The starting design was a 118-residue nanobody set against the helical surface of a DUF982 domain-containing protein from Brucellaceae.

Target sequence: MEQMHWDEVVVIEIADGITRTVKTVADAENILLSQWNKFELNSLGRALKACLLCNHDLASTKVARHAFQIAALQAGILI

Starting binder sequence: EVQLVESGGGLVQPGRSLTLSCAASGFTISSADMGWYRQAPGKQRELVAAIDSLFPYYADSVKGRFTISRDNAKNSIYLQMNSLRPEDTALYYCARLKDFLSSTGTVWGQGTQVTVSS

Binding was never measured, and every structure and outcome described here was computed. Residues are numbered sequentially along each chain, not by an antibody scheme.

The nanobody sat mainly on its CDR2 loop, where L54, F55 and Y57 covered a patch that included target A50, L53, V63, A67 and I70. Target H66 was surrounded by binder side chains: D33 of CDR1 and D52 of CDR2 hydrogen-bonded to it, while Y57 and F100 lay against it. Binder D33 also formed a salt bridge with target K62. In CDR3, L101 touched target Q69, and D99 lay near target E8.

## Mutant 1: D99Y

D99Y was predicted to bind worse than the starting design. The tyrosine removed a negative charge from beside target E8 and rested against both E8 and R65. Contacts also shifted elsewhere: the backbones of binder P56 and L97 gained hydrogen bonds to target R46 and K62, respectively, binder L54 replaced F55 against target A50, and binder Y57 lost contact with target R46. These mixed gains and losses offered no clear explanation, but removing the like charge was evidently not enough.

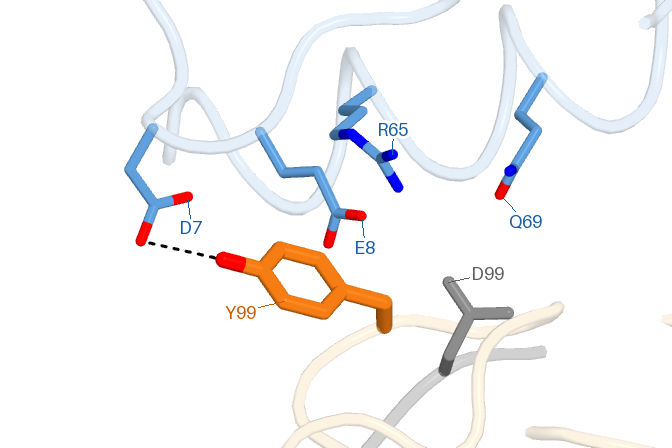
D99Y, with the old side chain in gray, the new one in orange, and target D7, E8, R65 and Q69 in blue. Here and below, any dashes link polar atoms that lie close in one sampled model; the text counts only contacts that most of the models share.

## Mutant 2: L101R

With L101R, predicted binding was far weaker than at the start. The leucine had lain against target Q69, whereas the mutant could not be placed reliably on the target. A long, charged side chain may have been a poor substitute for a compact nonpolar one, particularly with target R65 one helical turn from Q69.

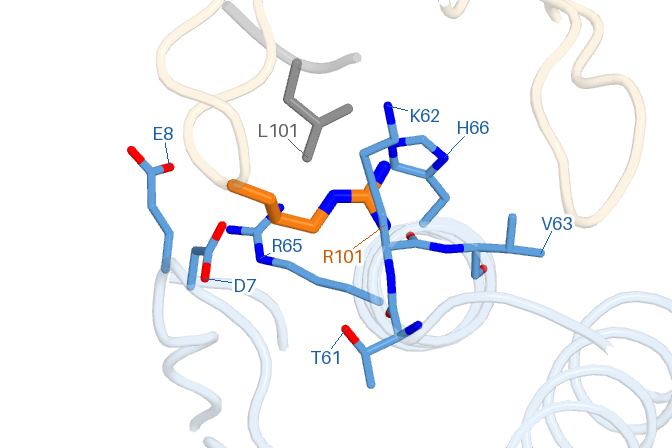
L101R superimposed on the earlier design's pose, with target residues including E8, K62, R65 and H66.

## Mutant 3: Y57I

Y57I underperformed the starting design by a wide margin in silico. This CDR2 tyrosine had contacted target R46, H66, A67 and I70 and hydrogen-bonded to the backbone of A67. No dependable complex emerged with isoleucine, which is hydrophobic but probably lacked the reach to span these residues and has no side-chain group for the hydrogen bond.

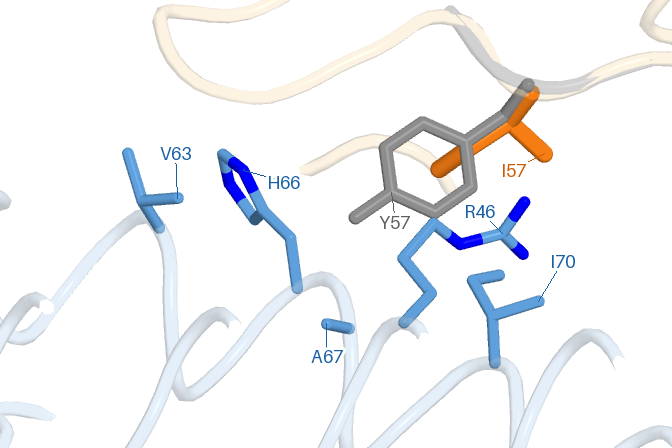
Y57I overlaid on the earlier design's pose, among target R46, V63, H66, A67 and I70.

## Mutant 4: D52N+Y57F

D52N+Y57F was a much poorer predicted binder than the starting design. Both changes preserved approximate shape, yet the binding mode became uncertain. Asparagine removed the charge from a hydrogen-bond partner of target H66, and phenylalanine removed the hydroxyl that presumably bonded to the target A67 backbone. Either loss, or both, could have been responsible.

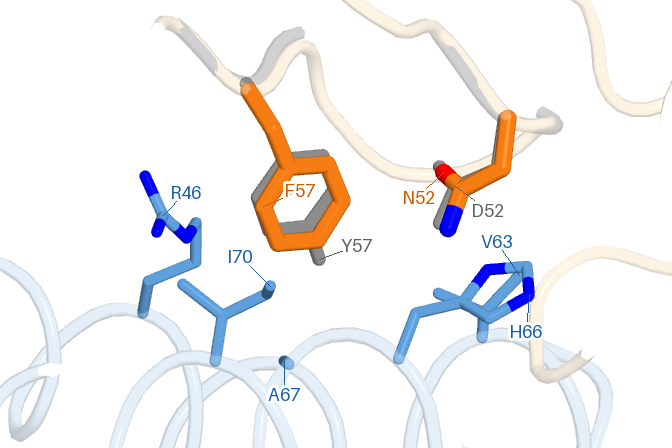
D52N+Y57F placed on the earlier design's pose, with target R46, V63, H66, A67 and I70.

## Mutant 5: D99E+S103P

D99E+S103P was predicted to bind better than the starting design and became the best design so far. Where binder D99 had sat close to the like charge of target E8, E99 formed a salt bridge with target R65. The extra methylene group plausibly let the carboxylate reach the arginine, an ionic pairing that tyrosine could not have offered.

Binder position 103 had no consistent contact with the target as either serine or proline. Proline may have stiffened CDR3, but the contributions of the two changes could not be separated, and both were carried forward.

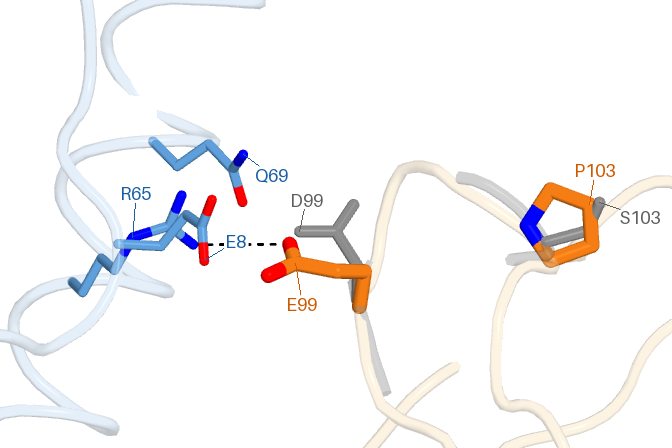
D99E+S103P, shown with target E8, R65 and Q69.

## Mutant 6: L54I

Adding L54I gave stronger predicted binding than mutant 5, and the change was kept. In CDR2, leucine had touched target L53 and V63, while isoleucine retained V63 and exchanged L53 for A59, in the adjoining loop. The two side chains are equal in size and both nonpolar, so the gain probably came from shape, with branching nearer the backbone suiting this patch. The best design so far now carried L54I+D99E+S103P.

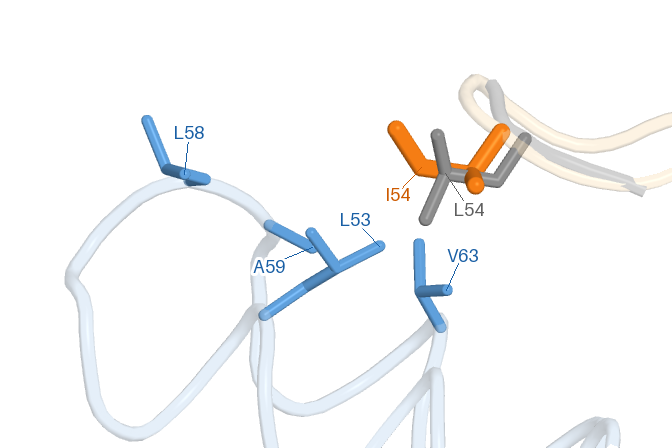
L54I beside target L53, L58, A59 and V63.

## Mutant 7: S31T+D33E

The predicted effect of S31T+D33E on the best design so far was strongly negative. In CDR1, S31 had only grazed target K62, and T31 made no lasting contact. Binder E33 still touched and hydrogen-bonded to target H66, but the salt bridge to K62 was gone, and binder D52 lost both its hydrogen bond and its packing with H66.

The longer acid may have disturbed a closely fitted polar network despite keeping its charge, although a contribution from S31T could not be excluded.

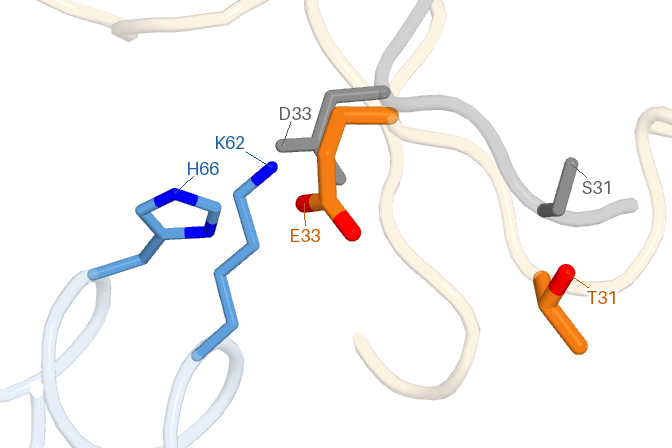
S31T+D33E next to target K62 and H66.

## Mutant 8: Y57W

Y57W was predicted to bind far worse than the best design so far. The tyrosine's fit among target R46, H66, A67 and I70 gave way to a complex too uncertain to interpret. Tryptophan is aromatic and can donate a hydrogen bond, but it is bulkier and holds its donor in a different place. Together with Y57I, this suggested that neither hydrophobicity nor aromaticity alone satisfied the site.

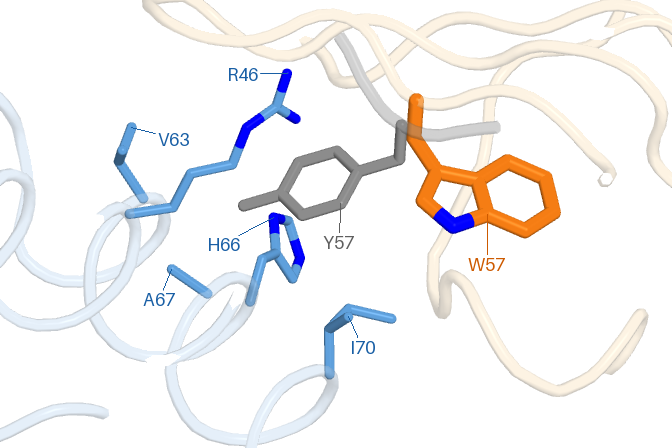
Y57W with target R46, V63, H66, A67 and I70.

## Mutant 9: D52N+P56T

In silico, D52N+P56T greatly underperformed the best design so far. Binder D52 had hydrogen-bonded to target H66, and the P56 backbone to target R46, but the mutant had no well-defined placement. Threonine could in principle keep a backbone bond, though it might loosen a loop that proline had restrained. D52N was shared with mutant 4, which cast suspicion on the lost charge without isolating it.

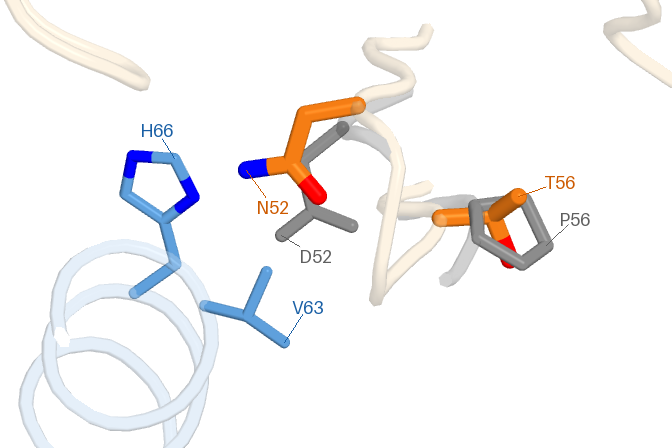
D52N+P56T superimposed on the earlier design's pose, near target V63 and H66.

## Mutant 10: D33L+S53M

Predicted binding was much weaker for D33L+S53M than for the best design so far, and no trustworthy arrangement of the two chains was found. Leucine at binder position 33 could provide neither the salt bridge to target K62 nor a side-chain hydrogen bond to H66. Methionine also added bulk where binder S53 had only brushed target V63, so crowding may have contributed.

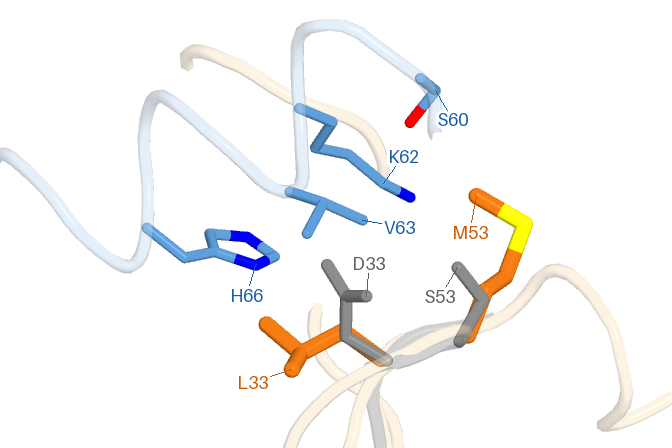
D33L+S53M overlaid on the earlier design's pose, with target S60, K62, V63 and H66.

## Mutant 11: D52L+Y57N

Compared with the best design so far, D52L+Y57N was a far poorer predicted binder. Its contacts could not be assigned with confidence, but both changes altered neighbours of target H66. Leucine lacked the hydrogen-bonding group of binder D52, and asparagine, though polar, was probably too short to replace the Y57 ring across target R46, H66, A67 and I70.

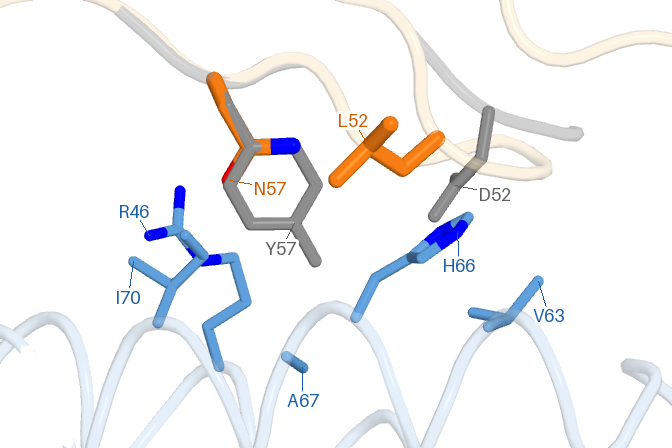
D52L+Y57N placed on the earlier design's pose, among target R46, V63, H66, A67 and I70.

## Mutant 12: D52F+Y57H

D52F+Y57H had a large negative predicted effect relative to the best design so far. Phenylalanine put a bulky nonpolar ring where a small acid had fitted against target V63 and H66. Histidine kept a ring at binder position 57, but with less reach toward the target A67 backbone. Either mismatch was plausible, and the modelled complex was too unreliable to distinguish them.

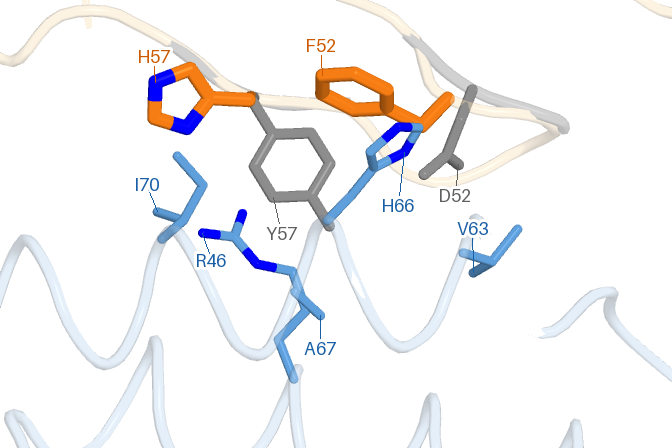
D52F+Y57H mapped onto the earlier design's pose, with target R46, V63, H66, A67 and I70.

## Mutant 13: S53L+P56I

S53L+P56I was predicted to bind much worse than the best design so far. Binder S53 had made only marginal contact with target V63, and P56 had bonded to target R46 through its backbone, yet the mutant had no convincing binding mode. Lost side-chain contacts therefore explained little. The larger residues may instead have distorted CDR2, which had to present I54, F55 and Y57 together.

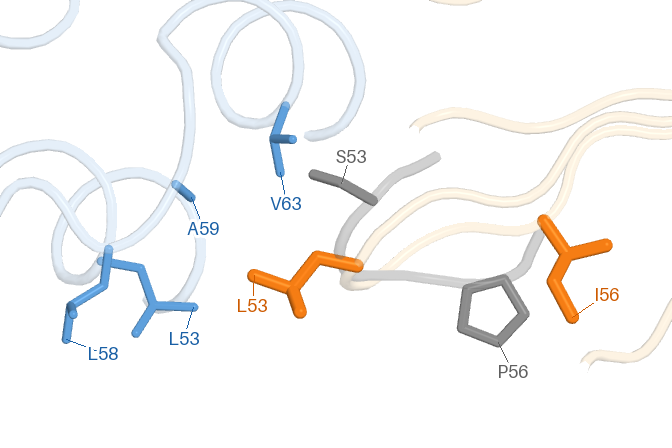
S53L+P56I, shown with target L53, L58, A59 and V63.

## Mutant 14: D33P+I54L

For D33P+I54L, predicted binding was far weaker than for the best design so far, and the nanobody's position was unresolved. I54L restored the original leucine where isoleucine had met target A59 and V63. The result differed only by D33P from mutant 5, which had a defined interface, so proline was the likely reason that the interface was lost. It removed the carboxylate that engaged target K62 and H66 and may also have strained CDR1.

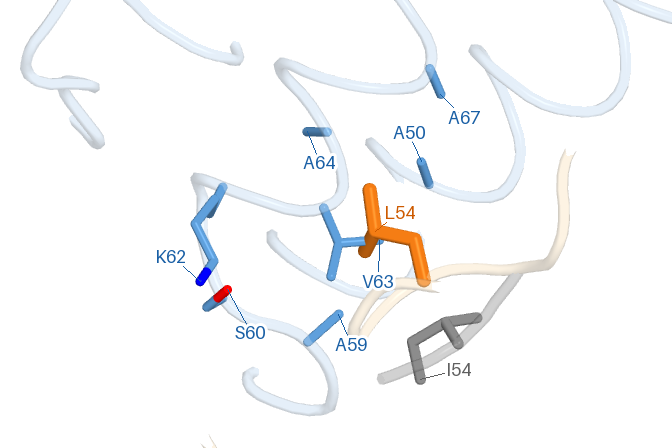
The I54L change on the earlier design's pose, with target residues including A59, K62 and V63.

## Mutant 15: D52T+F55Y

D52T+F55Y markedly underperformed the best design so far in silico and yielded no reliable complex. Threonine removed the charge of binder D52 beside target H66. Binder F55 had rested against target R46, K49, A50 and V63, where an added hydroxyl might have been hard to accommodate. Because F55Y was not tested alone, its own effect remained unknown.

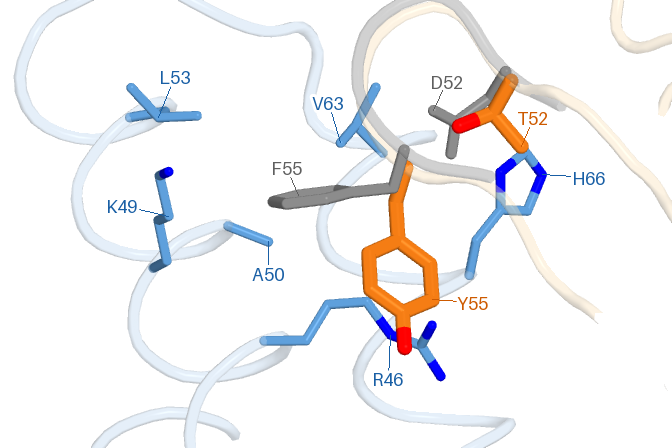
D52T+F55Y overlaid on the earlier design's pose, with target R46, K49, A50, L53, V63 and H66.

## Mutant 16: M34L+Y57F

M34L+Y57F was a much poorer predicted binder than the best design so far. Binder F57 touched only target I70, losing the tyrosine's contacts with R46, H66 and A67 and its hydrogen bond to the A67 backbone. Binder I54 also lost contact with target A59.

This pattern suggested that the hydroxyl had anchored the ring. Binder position 34 had no persistent target contact before or after, although M34L could have acted indirectly through the nanobody's internal packing.

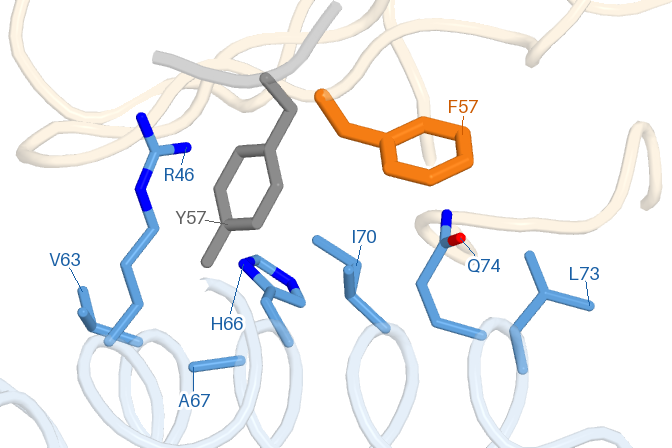
The Y57F change among target residues including R46, H66, A67 and I70.

## The final design and what the predictions favored

The best design overall was mutant 6, carrying L54I+D99E+S103P. It was predicted to bind far better than the starting design, and its interface was modelled with confidence.

Final binder sequence: EVQLVESGGGLVQPGRSLTLSCAASGFTISSADMGWYRQAPGKQRELVAAIDSIFPYYADSVKGRFTISRDNAKNSIYLQMNSLRPEDTALYYCARLKEFLSPTGTVWGQGTQVTVSS

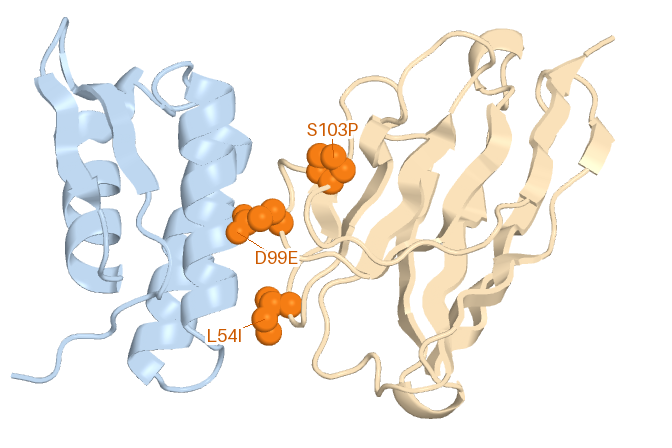
The whole final complex, with the target in pale blue, the binder in pale orange, and the side chains that differ from the start as orange spheres.

The predictions favored a binder that enclosed target H66 with short acids and aromatic rings. Binder D33 engaged target K62 and H66, D52 also hydrogen-bonded to H66, and Y57 combined broad packing with a bond to the target A67 backbone. Every mutant that altered one of these three positions was predicted to bind far worse. The evidence was most direct for Y57, which was changed alone, and least direct for D52, which was always changed alongside another residue.

Around this core, the favored design had a branched nonpolar side chain, I54, against target A59 and V63, and an acid long enough to reach target R65, E99, which was tested only together with P103. Hydrophobic binder residues completed the interface: F55 on target R46, K49, A50 and V63, F100 on H66 and I70, and L101 on Q69, I70 and L73.

The predictions argued against resizing or neutralizing the binder's core aspartates, replacing Y57, enlarging positions 53 and 56 together, or placing tyrosine at 99 or arginine at 101. They favored keeping the network around target H66 intact while making small adjustments of shape and reach at its edges.